# Fitting a minibinder to a DUF3806 domain

How does a small protein cover a surface that is part grease and part charge? The site on this target, a DUF3806 domain-containing protein from Shuttleworthia, mixes aromatic and aliphatic side chains with acids, amides and exposed backbone. A binder has to bury the nonpolar groups without leaving the polar ones short of partners.

Target sequence: MAQKHTLMEDIHTASEWAAGNLSKTGYRADYSLESIREIERWIQENPQLFEGNSGSIIFAIGSYVGETMNRVYHGSWKTDDSDPQGELNIQVQIGTSIFWPVQRVMKRIRDGEENNLYDYVCAADPNAKSMSAGSFLDRFRRKK

Starting binder, 78 residues: QTIKEKIQELTGIPEDILDILEKIVAEFADDDDDDDDEKSPYKQFRLMKSSKYAKNLPPEYKPYILLYMFLAKILRNQ

The predicted pose of the binder on its target:
Amino acid sequence: MAQKHTLMEDIHTASEWAAGNLSKTGYRADYSLESIREIERWIQENPQLFEGNSGSIIFAIGSYVGETMNRVYHGSWKTDDSDPQGELNIQVQIGTSIFWPVQRVMKRIRDGEENNLYDYVCAADPNAKSMSAGSFLDRFRRKK
Amino acid sequence: QTIKEKIQELTGIPEDILDILEKIVAEFADDDDDDDDEKSPYKQFRLMKSSKYAKNLPPEYKPYILLYMFLAKILRNQ
Repeated sequence: MAQKHTLMEDIHTASEWAAGNLSKTGYRADYSLESIREIERWIQENPQLFEGNSGSIIFAIGSYVGETMNRVYHGSWKTDDSDPQGELNIQVQIGTSIFWPVQRVMKRIRDGEENNLYDYVCAADPNAKSMSAGSFLDRFRRKK
Repeated sequence: QTIKEKIQELTGIPEDILDILEKIVAEFADDDDDDDDEKSPYKQFRLMKSSKYAKNLPPEYKPYILLYMFLAKILRNQ
């Protein structure tokens, strides 16, 4: 039985709550890259979720996005349990790169599609920096 | 038909559990003018979890606090 909650425990709890809520409402939430595309559709289809107090929802989705990044790219959370402020201390590290998934979700909600979550997560791929020429060219050609 | 009744139809959550969830969400949804608290997603998550009504909620239903808030926001515009 848990005796105390820390920032890391809250991140994992919120991630699981987000995954469960998405799944129960018809959105794939299996910690895959495609599930981040599902979250993009969920945001577009349910803008009323983010009217008024939405910080709990933002934290839960950001925790889910970060956990997905960790699983897919073998990254890790970098948090400081001594600082309970939250999102400024909530980082995902993949190789030498640092990401802020909770903050990205907040920007996505406030500023819209230019802060697309799927693009953010895909850009975090450490292999994207060493992209194979074929994979890069295929994406460019298909957008004609 | 109330929002709670619609949520019960959608989720199958027992009515006594829905009563607790409704109180938590109503307490958390009050109009708070404190900008610093409203801008911190993690702080809002912790405040939601620390509701005095959450102690009466069996642990298996704690994930439904967020689900109830989600559905209530969607359904209030219908």

Every structure here, and every verdict on whether binding rises, falls or holds, comes from computation rather than measurement. Each design makes substitutions in the incumbent, the highest-ranking binder up to that point, and is compared with it. The incumbent changes only where stated.

## Helix 3 and its surroundings

What follows from P41Q, K62R and M69Q? Binder P41 nestles among target G55, I58, F59, E87, V102 and M106. In helix 5, K62 lies against target W17 and M69 against I57.

Prediction: A large loss, with no reliable placement of the binder. Both glutamines bring polar amides to largely nonpolar surfaces, a plausible cost, though no substitution can be singled out.

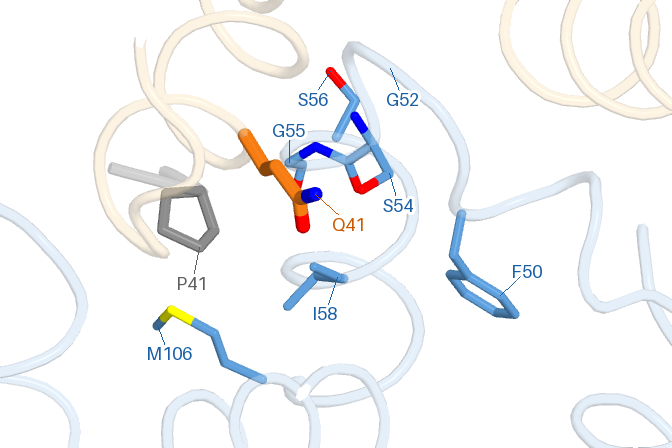
P41Q overlaid on the incumbent's pose near target G55, I58 and M106, with the old side chain gray, the new one orange and target residues blue. Dashes in these pictures mark polar contacts in a single prediction; the text counts only contacts that most of the models share.

How does the binder fare with D30E, P41F and Q44E? Loop residue D30 grazes target N53, P41 occupies the pocket beside I58 and F59, and Q44 hydrogen-bonds to the target's G55 backbone and, through its own backbone, to S56.

Prediction: It ranks far lower, and its position is uncertain. Phenylalanine may be too bulky for the pocket, and glutamate lacks glutamine's side-chain hydrogen-bond donor.

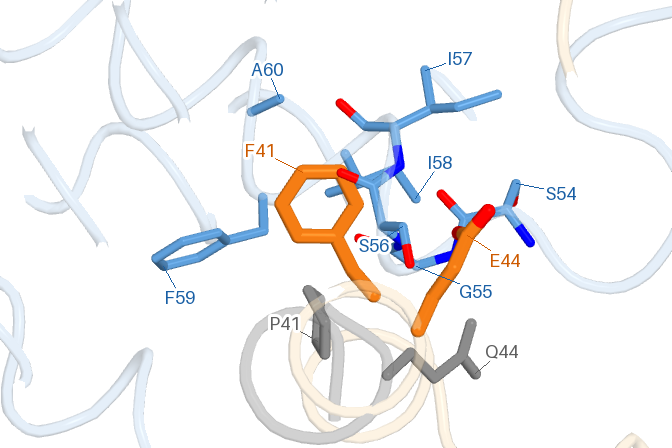
P41F and Q44E overlaid on the incumbent's pose, with target G55, S56, I58 and F59.

## Helix 5 and the surface around target W17

What does K73I do? Binder K73 in helix 5 lies along target L49 and I57 and hydrogen-bonds to the backbone of E51 and N53.

Prediction: It is computed to be unfavorable. Isoleucine touches target Q48 and L49 but cannot make those hydrogen bonds. Binder F28 also loses its bond to target N53, and K62 its contact with W17. Lysine probably suits this spot because it pairs a greasy stem with a polar tip.

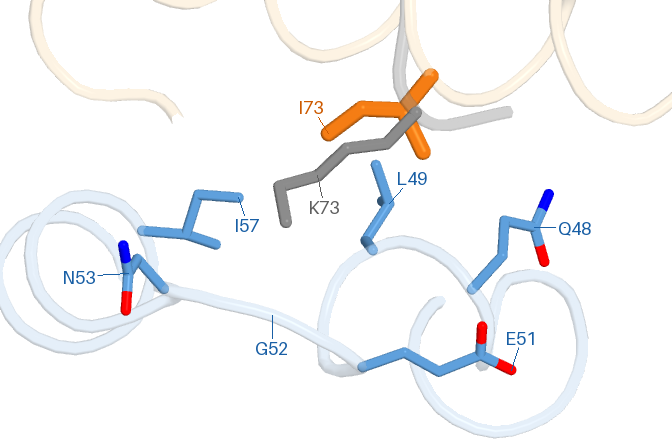
K73I with target Q48, L49, E51, N53 and I57.

What about F45L, F70Y and I74P? Binder F45 in helix 3 sits among target D10, A14, W17, S56 and F59. In helix 5, F70 meets target T25, W42 and L49, and I74 meets Q48 and L49.

Prediction: Binding is predicted to be much worse, and no dependable complex emerges. Leucine may underfill the space left by F45, while proline could disrupt helix 5.

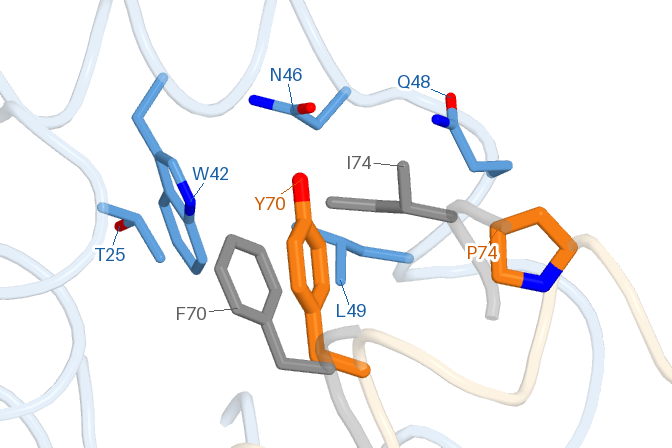
F70Y and I74P overlaid on the incumbent's pose, with target T25, W42, Q48 and L49.

And F45L with K62R and F70L? Binder F45 and K62 both touch target W17, while F70 rests against T25, W42 and L49.

Prediction: Another large loss, again without a trustworthy arrangement. The shared F45L casts suspicion on removing that ring, but does not isolate its effect.

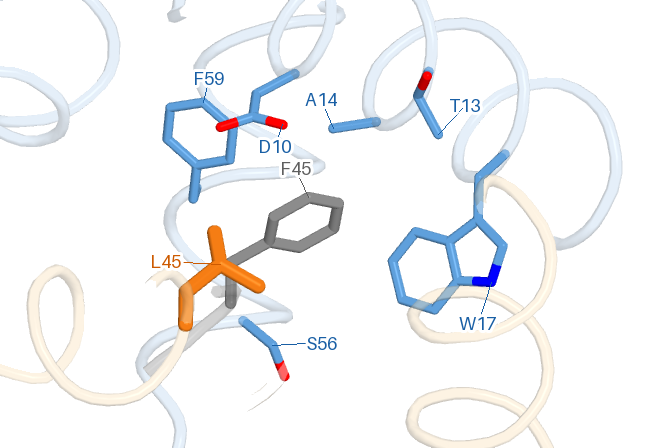
F45L with target D10, A14, W17, S56 and F59.

What happens with L66I? Binder L66 in helix 5 contacts target W17, S56 and I57.

Prediction: It is predicted to diminish binding sharply. Isoleucine keeps only the W17 contact, and a new one between binder K43 and target Q85 does not compensate. The two side chains are isomers, so shape is the likely issue: branching next to the backbone changes both reach and fit within a helix.

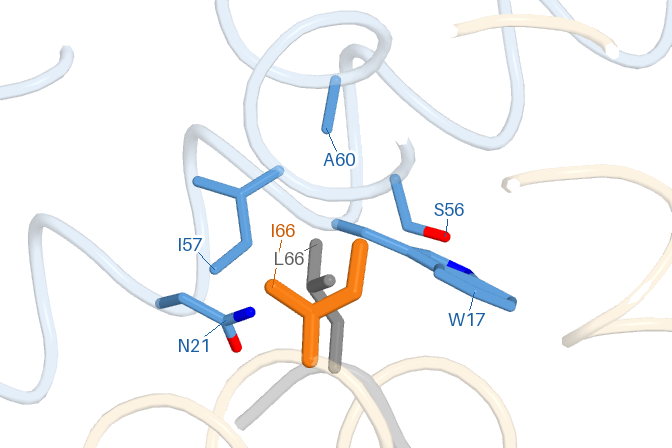
L66I with target W17, S56 and I57.

## Around target D10

What comes of E38Q, Y42R and M48S? Loop residue E38 brushes target N53. In helix 3, Y42 lies against target L7, D10 and F59 and hydrogen-bonds to D10, while M48 covers W17 and S56.

Prediction: The design ranks far lower, with its docking unresolved. Arginine could in principle pair with target D10, but giving up both an aromatic ring and a methionine probably removes too much nonpolar contact.

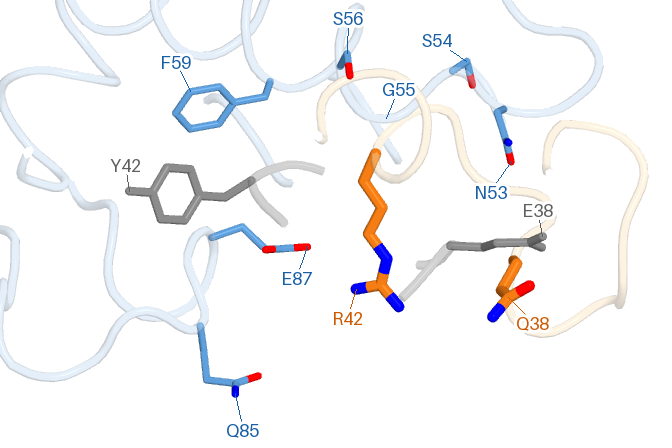
Y42R and E38Q overlaid on the incumbent's pose, with target N53, F59 and E87.

How does S50Y compare? Binder S50, in helix 3, has no lasting contact with the target.

Prediction: A gain, and this design becomes the incumbent. The tyrosine hydrogen-bonds to target D10. Its length apparently delivers a hydroxyl to an acid that serine cannot reach.

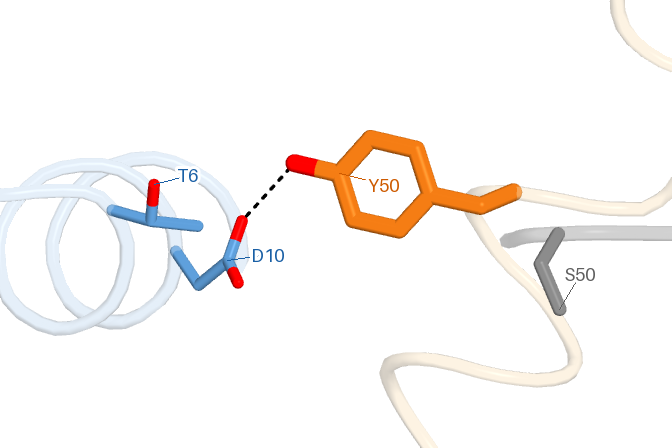
S50Y with target T6 and D10.

## Target N21 and the interface rim

What is the effect of L67T? Binder L67 in helix 5 leans on target N21.

Prediction: It is computed to be strongly unfavorable. Threonine hydrogen-bonds to N21 through both side chain and backbone, while a salt bridge between binder R46 and target D10 disappears. In this setting, the new bonds evidently do not make up for what is lost.

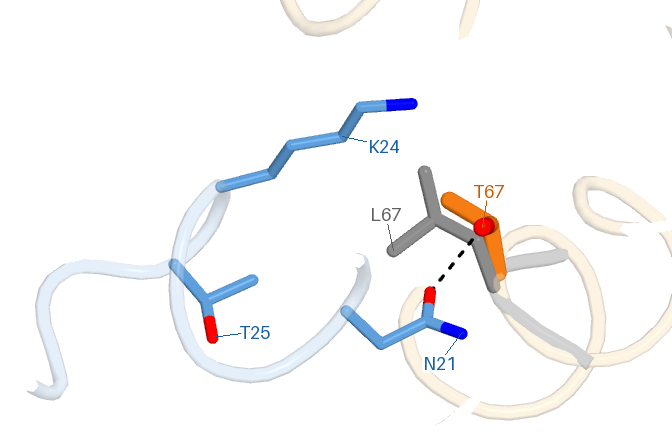
L67T with target N21, K24 and T25.

Does K43Q matter? Binder K43 in helix 3 only skims target Q85 and E87.

Prediction: Binding is essentially unchanged, and the incumbent stays. Glutamine still skims Q85, and binder P41 loses its contact with target E87. The charge at this peripheral position seems to contribute little.

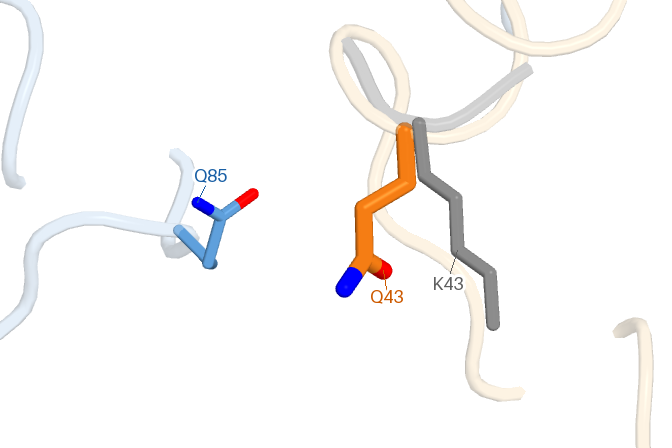
K43Q with target Q85.

What do L67T, F70T and L75F do together in helix 5? Binder L67 touches target N21, F70 now spans N21, W42, L49 and I57, and L75 has no persistent partner on the target.

Prediction: The combination is predicted to boost binding and becomes the incumbent, with S50Y retained. Both threonines hydrogen-bond to target N21, and T70 still touches L49 and I57. Binder M69 gains contact with target S56, and I74 with N46, while F75 remains unengaged.

Since L67T alone is a large predicted loss, its effect depends on its neighbors. Removing the bulky F70 may let the helix settle differently, but the contributions of F70T and L75F cannot be separated.

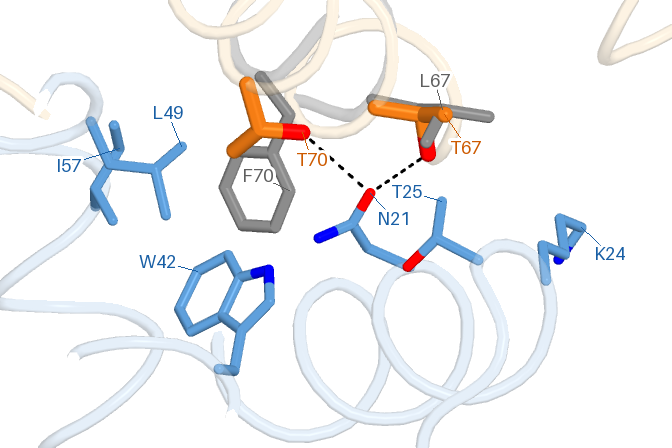
F70T and L67T with target N21, W42, L49 and I57.

What follows from K62H, L71I and I74Y, also in helix 5? Binder K62 now just grazes target W17, as L71 does T25. I74 sits against target N46 and L49, with a backbone hydrogen bond to Q48.

Prediction: A large loss. H62 still grazes W17, I71 has no regular contact, and Y74 only brushes the former partners of I74. Binder M69 loses target S56, although F28 gains packing against N53. The tyrosine may be too large to sit closely, but it is not tested alone.

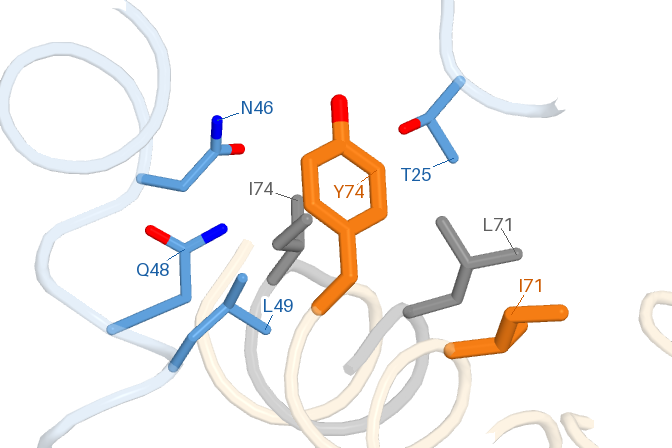
I74Y and L71I with target T25, N46, Q48 and L49.

## The helix 3 pockets and the W17 face

What does P41D do? Binder P41 fills the mostly nonpolar hollow formed by target G55, I58, F59, E87, V102 and M106.

Prediction: It ranks far lower. Aspartate leaves the hollow and makes only glancing contact with target N53, G55 and S56. Binder S40 loses its hydrogen bond to target E87, and Y42 loses both its L7 contact and its bond to D10. Burying a charge next to another acid is probably too costly, and the neighbors suffer too.

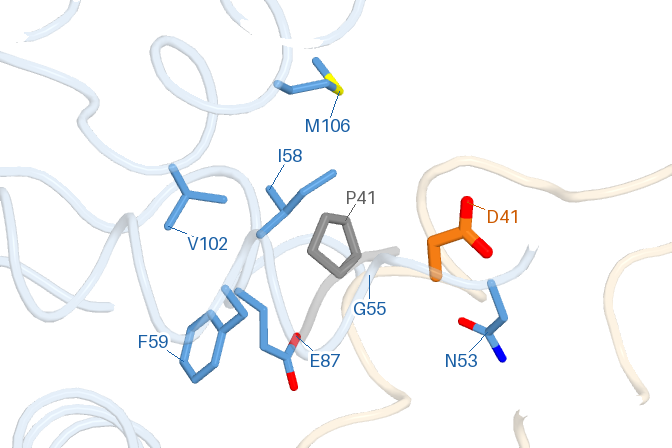
P41D with target G55, I58, F59, E87, V102 and M106.

How about P63D? Binder P63 in helix 5 rests against target W17.

Prediction: The ranking holds about level, so the substitution is not carried forward. Aspartate keeps the W17 contact and forms a salt bridge with target K24, while binder T70 adds packing against N21. The cost of shedding water from the charges may offset the benefit of pairing them.

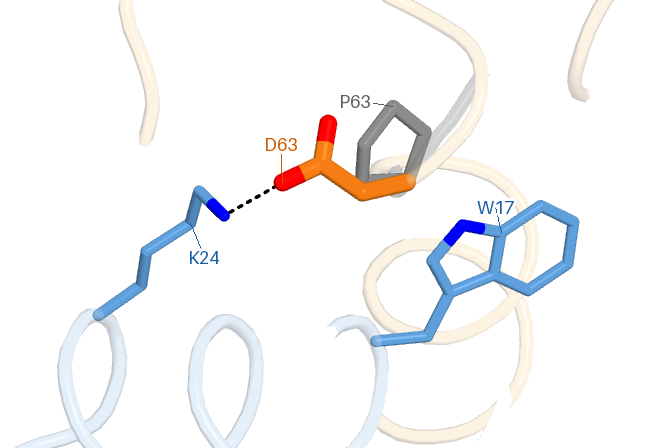
P63D with target W17 and K24.

What happens with F45H? Binder F45 is surrounded by target D10, A14, W17, S56 and F59, and its backbone hydrogen-bonds to S56.

Prediction: This single substitution is predicted to diminish binding greatly, leaving no credible bound orientation. Histidine is aromatic but smaller and more polar, which suggests that the pocket needs a full-sized hydrophobic ring.

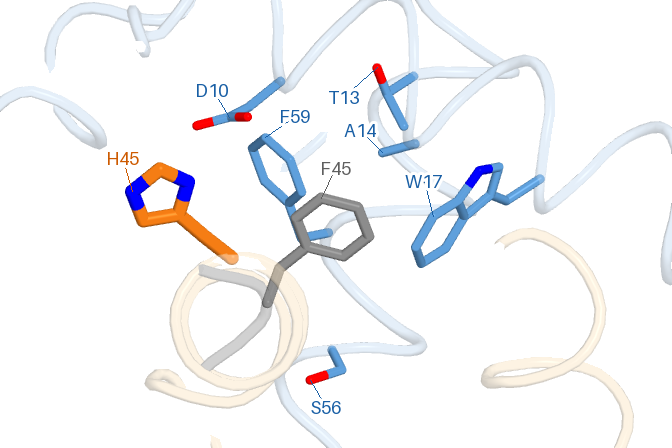
F45H overlaid on the incumbent's pose, with target D10, A14, W17 and F59.

How do P41R, Y64W and T67Y fare? Binder P41 sits in its hollow beside target I58 and F59. In helix 5, Y64 lies against target K24 and T67 hydrogen-bonds to N21.

Prediction: They are computed to be highly unfavorable, and the binder has no well-defined position. Every replacement is larger, so crowding is plausible. Arginine also brings charge to a mostly nonpolar pocket.

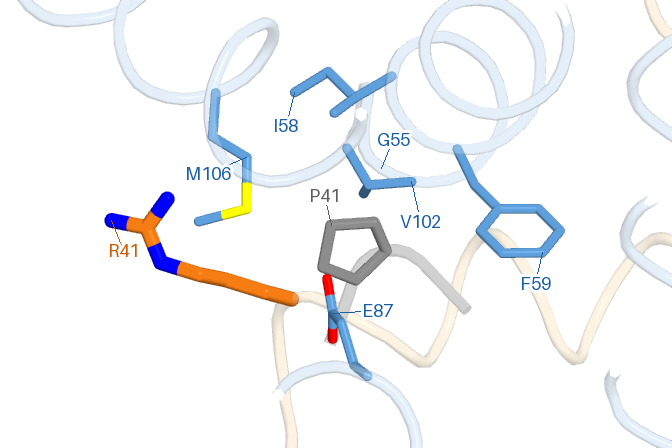
P41R overlaid on the incumbent's pose, with target I58, F59, E87 and M106.

What results from S40K, P63K and L66E? Loop residue S40 hydrogen-bonds to target E87, P63 touches W17, and L66 now contacts W17, I57 and A60.

Prediction: The design is predicted to bind far worse, with no dependable fit. Glutamate in the greasy space around binder position 66 is a likely culprit, though K63 might also repel target K24.

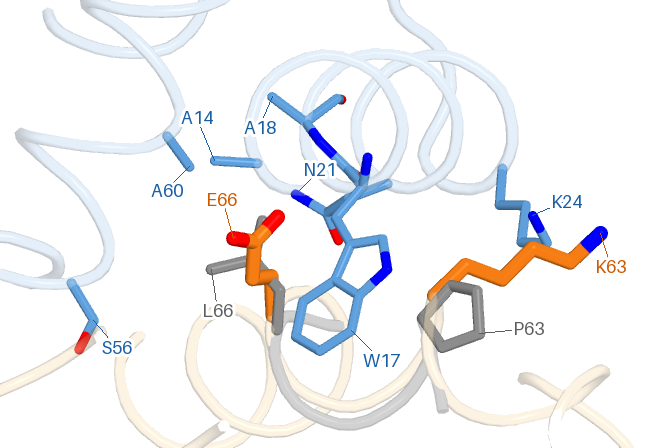
L66E and P63K overlaid on the incumbent's pose, with target W17, K24 and A60.

What about F45E, K62N and I74L? Binder F45 fills the pocket between target W17 and F59, K62 skims W17, and I74 meets N46, Q48 and L49.

Prediction: A large loss, with the binding mode undetermined. Replacing the ring with an acid close to target D10 could explain it, consistent with F45H, although the other substitutions may contribute.

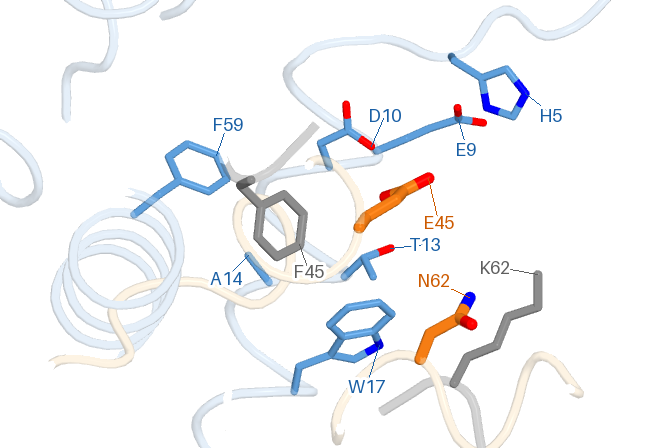
F45E and K62N overlaid on the incumbent's pose, with target D10, W17 and F59.

## What the target asks of a binder

The best design overall carries S50Y, L67T, F70T and L75F. It is predicted to bind far better than the starting binder, and its interface is modelled with confidence.

Final sequence: QTIKEKIQELTGIPEDILDILEKIVAEFADDDDDDDDEKSPYKQFRLMKYSKYAKNLPPEYKPYILTYMTLAKIFRNQ

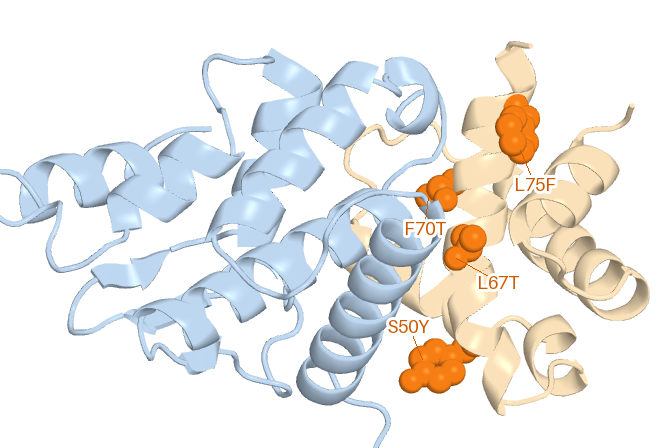
The final complex, with the target pale blue, the binder pale orange and the side chains that differ from the start as orange spheres.

The predictions favor a closely fitted nonpolar core: a compact proline at binder position 41 beside target I58 and F59, phenylalanine at 45 between W17 and F59, and leucine at 66 against W17 and I57. Each suffers a large predicted loss from a single substitution. Binder Y42, Q44 and M48 also line the interface, but are changed only alongside other residues.

Around that core, the predictions favor well-placed hydrogen-bond donors: tyrosine at 50 for target D10, lysine at 73 for the backbone of E51 and N53, and threonines at 67 and 70 for N21, supported only as a set with F75. Binder positions 43 and 63 tolerate glutamine and aspartate, respectively, without predicted gain.

The changes to avoid are added charge or polarity in the core, isoleucine at 66 or 73, and threonine at 67 on its own. A new hydrogen bond or salt bridge does not by itself ensure better predicted binding.